# A helical minibinder against a FlbT family protein

The target was a flagellar FlbT family protein from Rhodospirillaceae. Its binding site was a mostly helical surface that mixed hydrophobic and charged side chains.

Target sequence: MSLKINLAQGESILIGKAKVQNGGSGRCVLIVSGSENVLREKRIMLEKDATTPVRRLYFLTQSIYLADDKPILFDLYHQIAREAVAAWPILTGPITDIGELILVERYYDALMACHALVDVERELLGEAAEETQK

Starting binder, 75 residues: MEEEYLREYRRVMRLYGRLLERGDDETASRVIRAAERAARVYRRSRRARESERPEIEREMRRILEELRRLLREYE

Here is the predicted structure of the unmutated complex.
Amino acid sequence: MSLKINLAQGESILIGKAKVQNGGSGRCVLIVSGSENVLREKRIMLEKDATTPVRRLYFLTQSIYLADDKPILFDLYHQIAREAVAAWPILTGPITDIGELILVERYYDALMACHALVDVERELLGEAAEETQK
Amino acid sequence: MEEEYLREYRRVMRLYGRLLERGDDETASRVIRAAERAARVYRRSRRARESERPEIEREMRRILEELRRLLREYE
Repeated sequence: MSLKINLAQGESILIGKAKVQNGGSGRCVLIVSGSENVLREKRIMLEKDATTPVRRLYFLTQSIYLADDKPILFDLYHQIAREAVAAWPILTGPITDIGELILVERYYDALMACHALVDVERELLGEAAEETQK
Repeated sequence: MEEEYLREYRRVMRLYGRLLERGDDETASRVIRAAERAARVYRRSRRARESERPEIEREMRRILEELRRLLREYE
């Protein structure tokens, strides 16, 4: 699969294990061919920021996507998914869908679904905060 | 068998979520443990050597039956 990636000056991207930064004086376009997994720096979840159940699930899924081989990753998924479902029972369906994608090794699709779910969690947390304003 | 296995796994995971919503933590614990084992065996089956395949397929059939029993009982 081939990916076309625009990078602003100074912008970084992960390609496999490598961080690639545009060190030039303007925008550039990368054509990434082969089987390496790619993730834009702005989409990278840092471990310190994985502070909610769905963010922790995103961080795990990101680790699976970027890693070459982590054969025990699905066992870790159940641990984190259990916590996420307990916190947000209404999200059980989407969380299950993500787990199934991981199980069949569709890791990029799982990561994108989880990214969307982080946004949903953020909205739910915002709504919860409004509900507790008395 | 693979499609069937994943279908029942999905149903078991959704059952787990419903059990948690009801507060039936003891049943939820049994259900998620079965799902965890199912996922682990599925992953092994994708990487199995030819010599391992008959045993893993037998284990998958046993697990499939267990998932179906849980679904019949609690779904």

The binder lay on this site through two helices. Helix 1 formed salt bridges to the target's Asp97 and Glu100, while helix 2 ran past His78 and Phe74 to Glu105. Throughout, residues numbered below 50 belong to the binder and those above 70 to the target.

All structures and effects were computed, and none was confirmed by experiment. Each candidate was compared with its parent, the best design up to that point.

## Acidic and basic side chains

The first candidate changed Glu21 to Asp on helix 1, where the glutamate grazed the target's Pro89. Predicted affinity fell. Aspartate kept that faint contact, and Arg10, Ile32 and Arg43 gained packing elsewhere, so the contacts did not explain the loss.

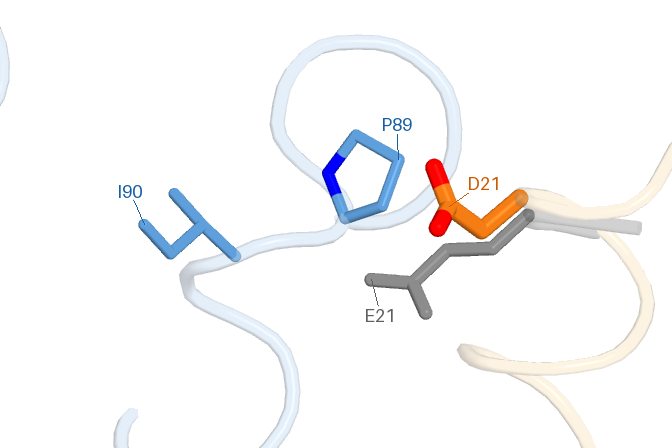
Glu21 to Asp near Pro89 and Ile90, with the old side chain gray, the new one orange and target residues blue. Each close-up shows one of several predicted models, with close polar atoms joined by dashes; the text counts only contacts that most of the models share.

Glu36, on helix 2, rested against the target's His78. Changing Glu36 to Asn was predicted to be strongly deleterious, and no reliable binding pose emerged. Asparagine is shorter and uncharged, so reach, negative charge or both probably mattered beside His78 and the nearby Arg82.

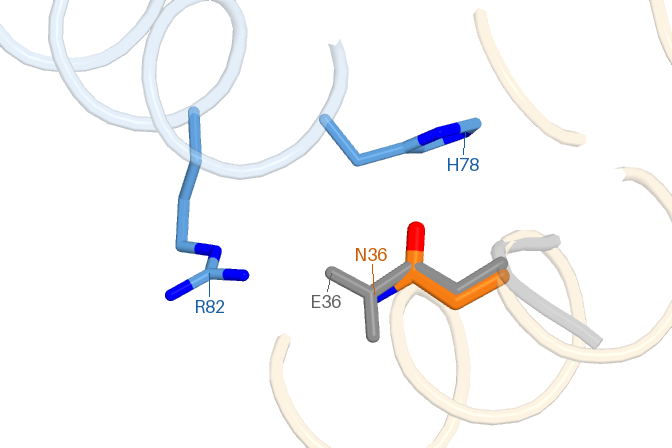
Glu36 to Asn, overlaid on the parent's pose, near His78 and Arg82.

Arg10 to Leu replaced the helix 1 residue that formed a salt bridge with the target's Glu100. This candidate was far less likely to bind, by the model, and could not be placed with confidence. Leucine presumably left an acidic patch without its positive partner.

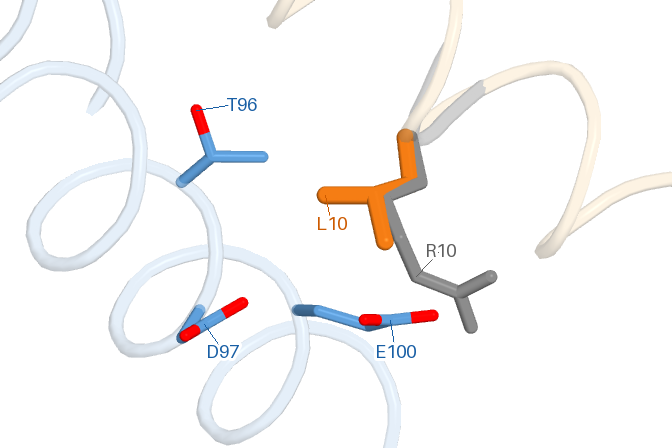
Arg10 to Leu, overlaid on the parent's pose, near Thr96, Asp97 and Glu100.

## Helix 1 along Val85 and Thr96

Tyr16 lightly touched the target's Arg82, and Tyr16 to Trp was predicted to be neutral. The larger ring packed against Ala81 and Arg82. There seemed to be room for it, but the added contact brought no advantage, and the parent was kept.

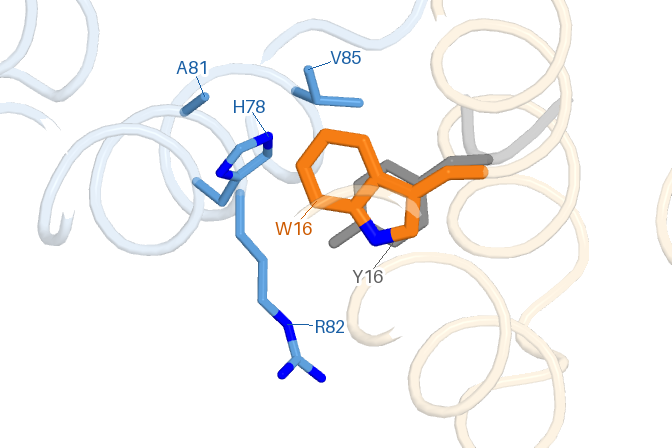
Tyr16 to Trp beside His78, Ala81, Arg82 and Val85.

Leu20 to Tyr was combined with Ala39 to Ile on helix 2. The original residues lay against the target's Val85 and Phe74, respectively. Predicted affinity dropped sharply, leaving no dependable pose. Both substitutions added bulk at existing contacts, and either could have crowded the interface.

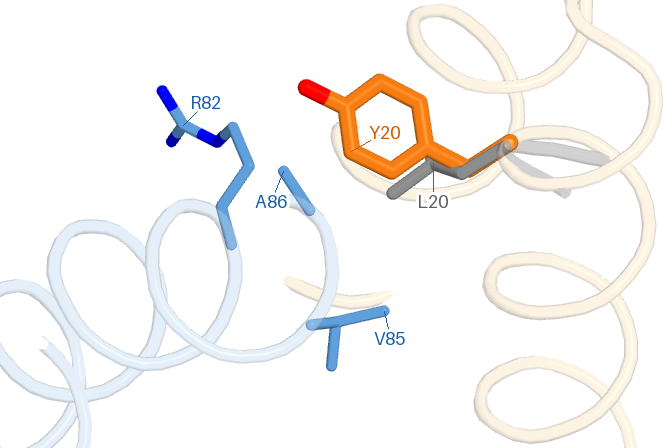
Leu20 to Tyr, overlaid on the parent's pose, near Arg82, Val85 and Ala86.

Another candidate paired Leu20 to Phe with Glu21 to Ser, at the contacts with Val85 and Pro89. It was predicted to bind more weakly. Phenylalanine packed on Ala86 instead of Val85, while serine still skimmed Pro89. The ring may have fitted less well than leucine, although the serine could also have contributed.

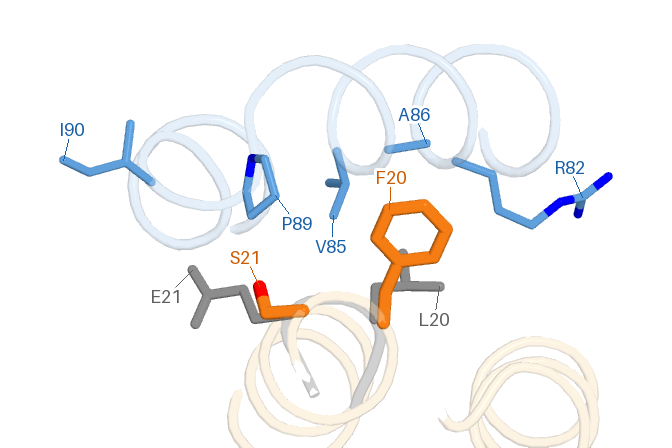
Leu20 to Phe and Glu21 to Ser near Val85, Ala86 and Pro89.

Gly17 made only slight contact with the target's Thr92. Gly17 to Thr was expected to reduce affinity greatly, and the binder's placement became uncertain. Glycine can let a helix approach a surface closely, and a branched side chain probably obstructed that approach.

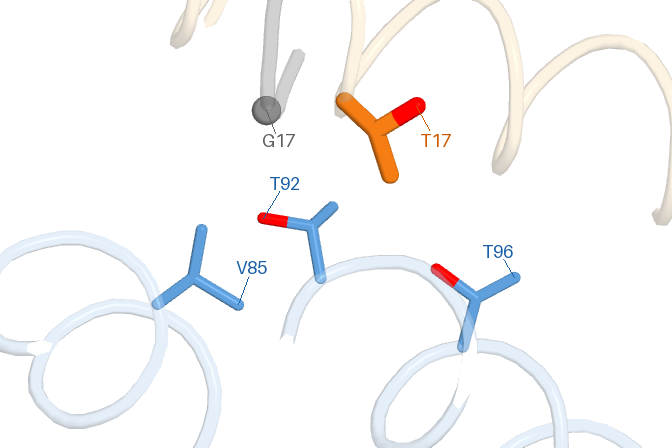
Gly17 to Thr near Val85, Thr92 and Thr96.

Gly17 to Ser, at the same spot by Thr92, came with Arg40 to Lys, at a helix 2 position with no consistent target contact. The pair was predicted to be deleterious. Serine packed against Thr96 and hydrogen bonded to it, and lysine just reached Ile72. The new bond may not have repaid the cost of filling a tight space, but the two effects could not be separated.

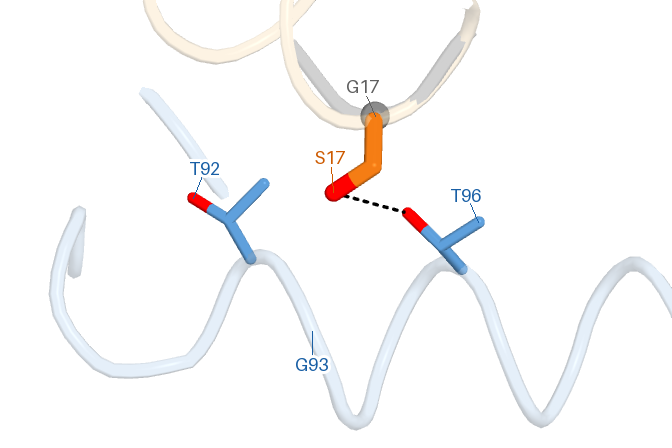
Gly17 to Ser near Thr92, Gly93 and Thr96, with the parent overlaid on the new pose.

## Helix 2 opposite His78 and Phe74

Ala35 to Lys altered a residue that brushed the target's His78. The candidate was predicted to bind much more weakly and had no trustworthy pose. A long, positive side chain was probably hard to accommodate so close to the histidine.

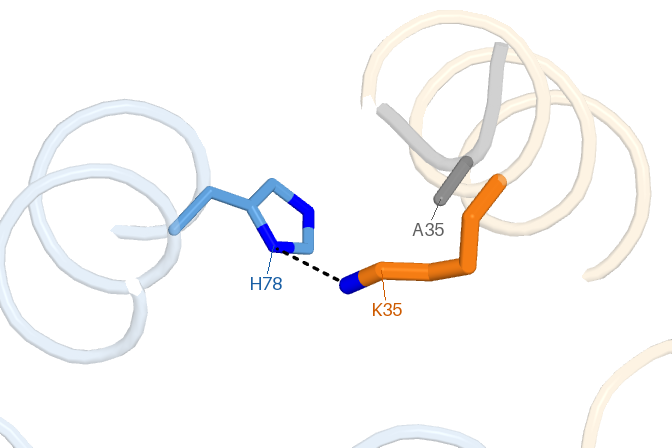
Ala35 to Lys beside His78.

Glu36 to Ser returned to the glutamate that lay on His78. Predicted affinity fell steeply, again without a reliable pose. Like asparagine, serine lacked both the length and the charge of glutamate, suggesting that polarity alone was insufficient.

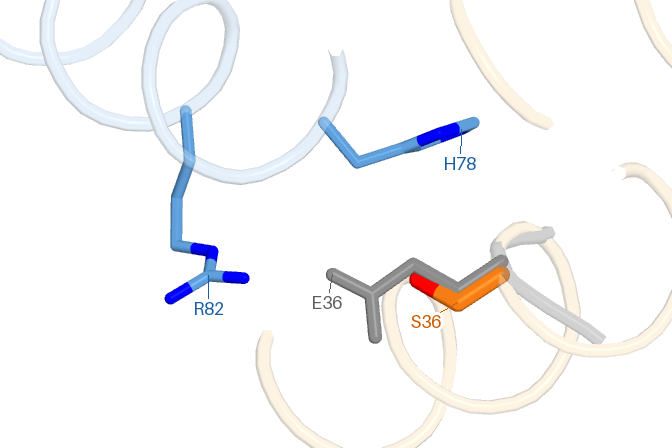
Glu36 to Ser, overlaid on the parent's pose, near His78 and Arg82.

Tyr16 to Lys and Ile32 to Leu together changed a light contact with Arg82 and a packing contact with His78. Binding became far less likely, by the model, and no pose was well defined. Lysine may have been repelled by Arg82, or leucine's different branching may have spoiled the fit.

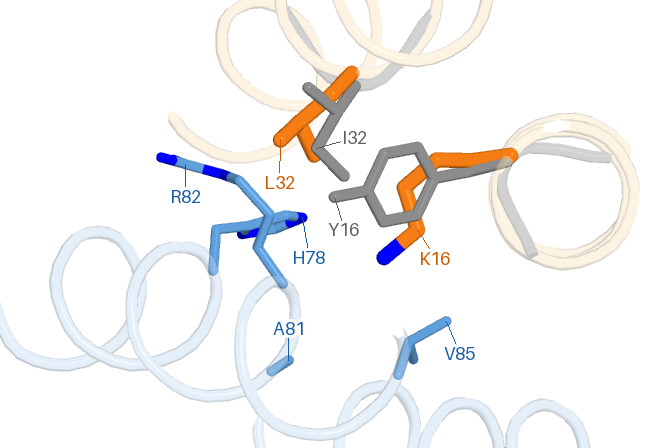
Tyr16 to Lys and Ile32 to Leu, overlaid on the parent's pose, near His78, Ala81, Arg82 and Val85.

Arg43 to Met replaced a residue in marginal contact with the target's Pro71, Phe74 and Asp75. This was predicted to be beneficial, and the candidate became the parent. Methionine packed against Phe74, Ile102 and Leu103, and its flexible, nonpolar chain probably suited this hydrophobic patch better than a charged one. The pose also shifted, adding packing of Arg10 on Thr96, Ile32 on Arg82 and Ala39 on His78.

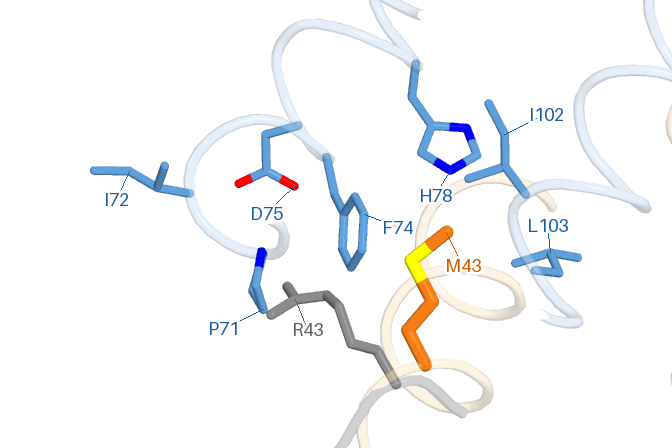
Arg43 to Met among Pro71, Phe74, Asp75, Ile102 and Leu103.

## The surface around Thr96 and Arg82

On the Met43 parent, Met13 to Tyr was combined with Arg33 to Glu. Met13 lay against the target's Thr96, whereas Arg33 had no stable contact. The candidate was predicted to bind more tightly, and both substitutions were carried forward. Tyrosine kept the Thr96 contact, glutamate lightly touched Arg82, and Ala39 exchanged His78 for Leu103. The ring may have filled its space better, and the charge reversal may have eased repulsion from Arg82, but neither was tested alone.

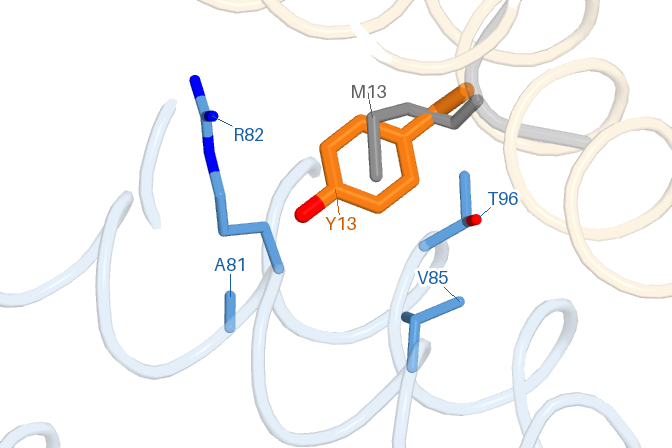
Met13 to Tyr near Ala81, Arg82, Val85 and Thr96.

In this new parent, Tyr13 packed on Thr96, and Glu36 both lay on His78 and formed a salt bridge with Arg82. Tyr13 to Phe with Glu36 to Val was expected to reduce affinity severely. Phenylalanine contacted Val85, Thr92, Ile95 and Thr96, and valine kept His78, but the salt bridge was gone. Given the earlier results at position 36, that loss was the likelier cause, though removing the tyrosine hydroxyl may also have mattered.

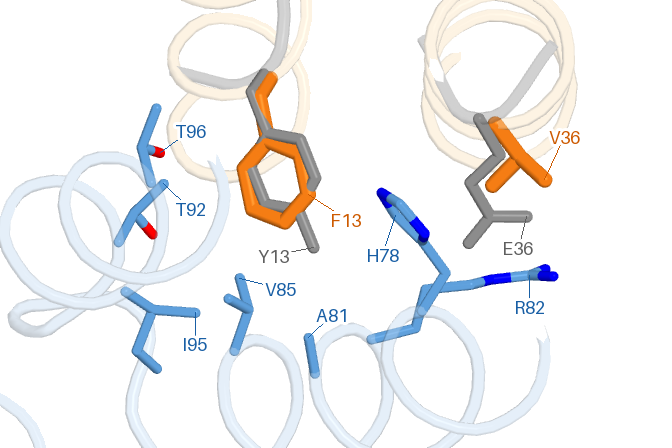
Tyr13 to Phe and Glu36 to Val near His78, Arg82, Val85, Thr92, Ile95 and Thr96.

Glu36 to Lys reversed the charge facing His78 and Arg82. It was predicted to be highly deleterious. The binder adopted a different pose, with lysine against the target's Asp119 and Glu123. Repulsion from Arg82 plausibly disfavored the original arrangement.

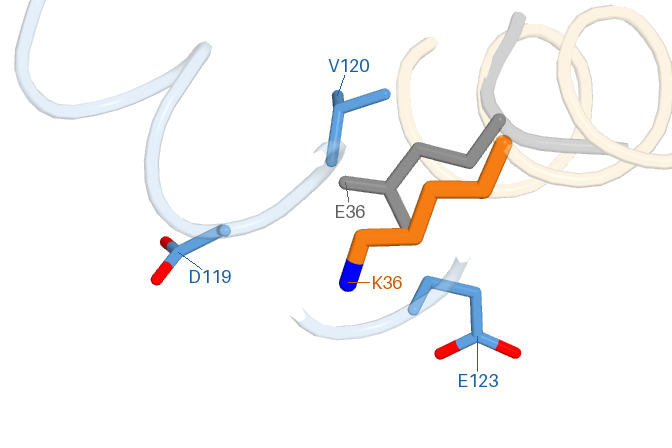
Glu36 to Lys near Asp119, Val120 and Glu123, with the parent overlaid on the new pose.

## Contacts from Pro89 across to Glu105

Glu21 to Met and Arg46 to Gln altered opposite edges of the interface. In the parent, Glu21 packed on the target's Pro89, while Arg46 lay against Val104 and Glu105 and formed a salt bridge with the latter. Predicted affinity was essentially unchanged, so the parent stayed. Methionine preserved the Pro89 contact, and glutamine only grazed Glu105. The binder's Arg47 took over the salt bridge, which probably compensated.

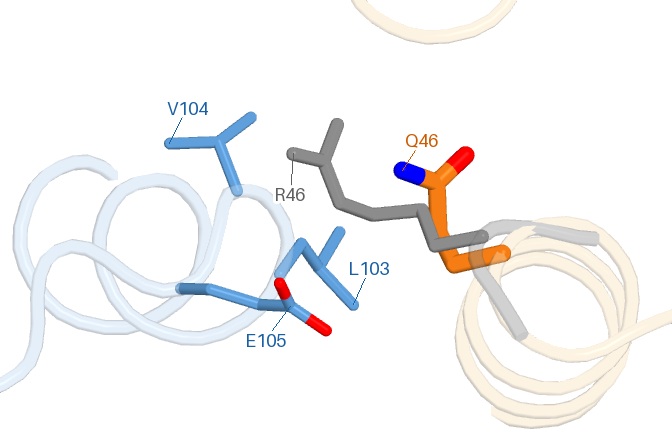
Arg46 to Gln beside Leu103, Val104 and Glu105.

Ala39 now rested on the target's Leu103. Ala39 to Ser was predicted to be neutral and was not retained. Serine hydrogen bonded to His78, while Arg46 lost its packing on Val104. A small polar residue apparently fitted, with gains and losses roughly in balance.

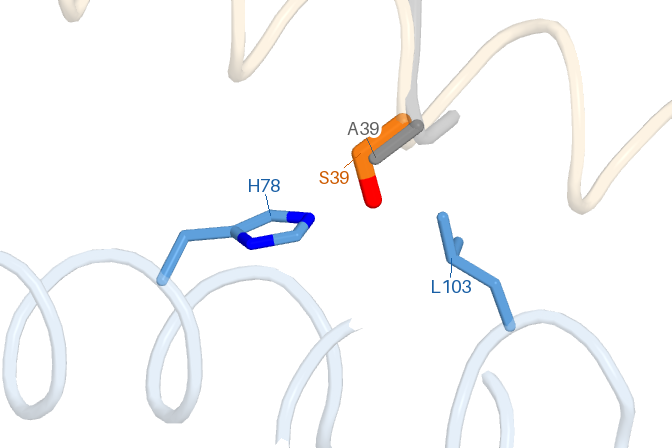
Ala39 to Ser near His78 and Leu103.

Leu20 to Asn was paired with Glu21 to Met, where the parent packed on Val85, Ala86 and Pro89. The candidate was much less likely to bind, by the model, and lacked a credible pose. Because Met21 had been tolerated in another pairing, the likelier cause was the polar asparagine facing a hydrophobic surface.

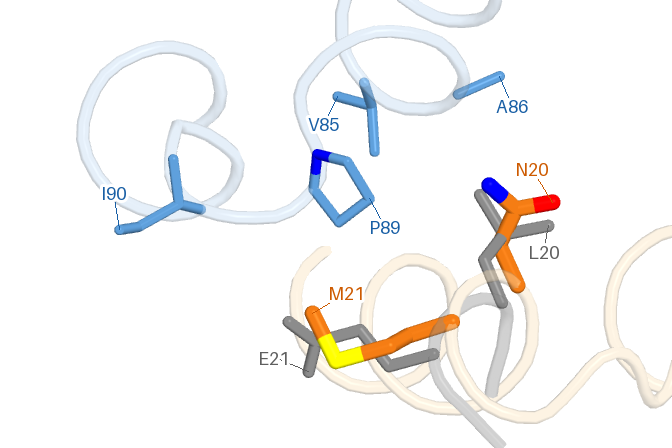
Leu20 to Asn and Glu21 to Met, overlaid on the parent's pose, near Val85, Ala86 and Pro89.

Glu36 to Arg and Tyr42 to Phe changed the partner of His78 and Arg82 together with a ring that lay on Leu103 and Val104. Predicted affinity fell drastically, and the pose was unresolved. Arginine probably repelled Arg82, as inferred for lysine, while the role of the tyrosine hydroxyl remained unknown.

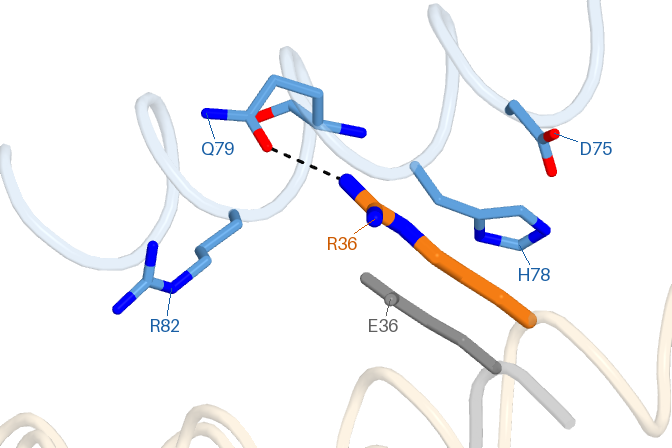
Glu36 to Arg, overlaid on the parent's pose, near Asp75, His78, Gln79 and Arg82.

## What this target wants from a binder

The best design carried Met13 to Tyr, Arg33 to Glu and Arg43 to Met. It was predicted to bind far more tightly than the starting binder, with a confidently modelled interface.

Final sequence: MEEEYLREYRRVYRLYGRLLERGDDETASRVIEAAERAARVYMRSRRARESERPEIEREMRRILEELRRLLREYE

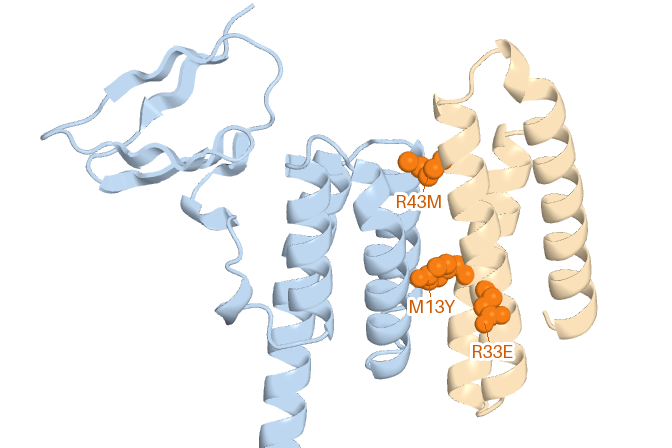
The final complex, with the target pale blue, the binder pale orange and the side chains changed from the start as orange spheres.

On helix 1, the predictions favored positive charge facing the target's acidic patch, with Arg10 paired to Glu100 and the unvaried Arg14 to Asp97. They also favored an aromatic residue at 16 by Arg82, glycine at 17 and leucine at 20 against Val85 and Ala86. Tyr13, on Thr96, was favored only as a pair with Glu33.

On helix 2, the predictions favored glutamate at 36 beside His78 and Arg82, since every candidate without it fared far worse. They preferred methionine to arginine at 43, on Phe74 and Leu103, a patch also covered by Tyr9, Ala39 and Tyr42. Small residues suited 35 and 39, and the salt bridge to Glu105 could apparently come from either Arg46 or Arg47.

The changes to avoid, by these predictions, were positive charge facing Arg82, loss of the charge at 10 or 36, added bulk at 17 or 35, and probably aromatic or polar replacements for Leu20. Extra contacts alone did not ensure a higher predicted affinity.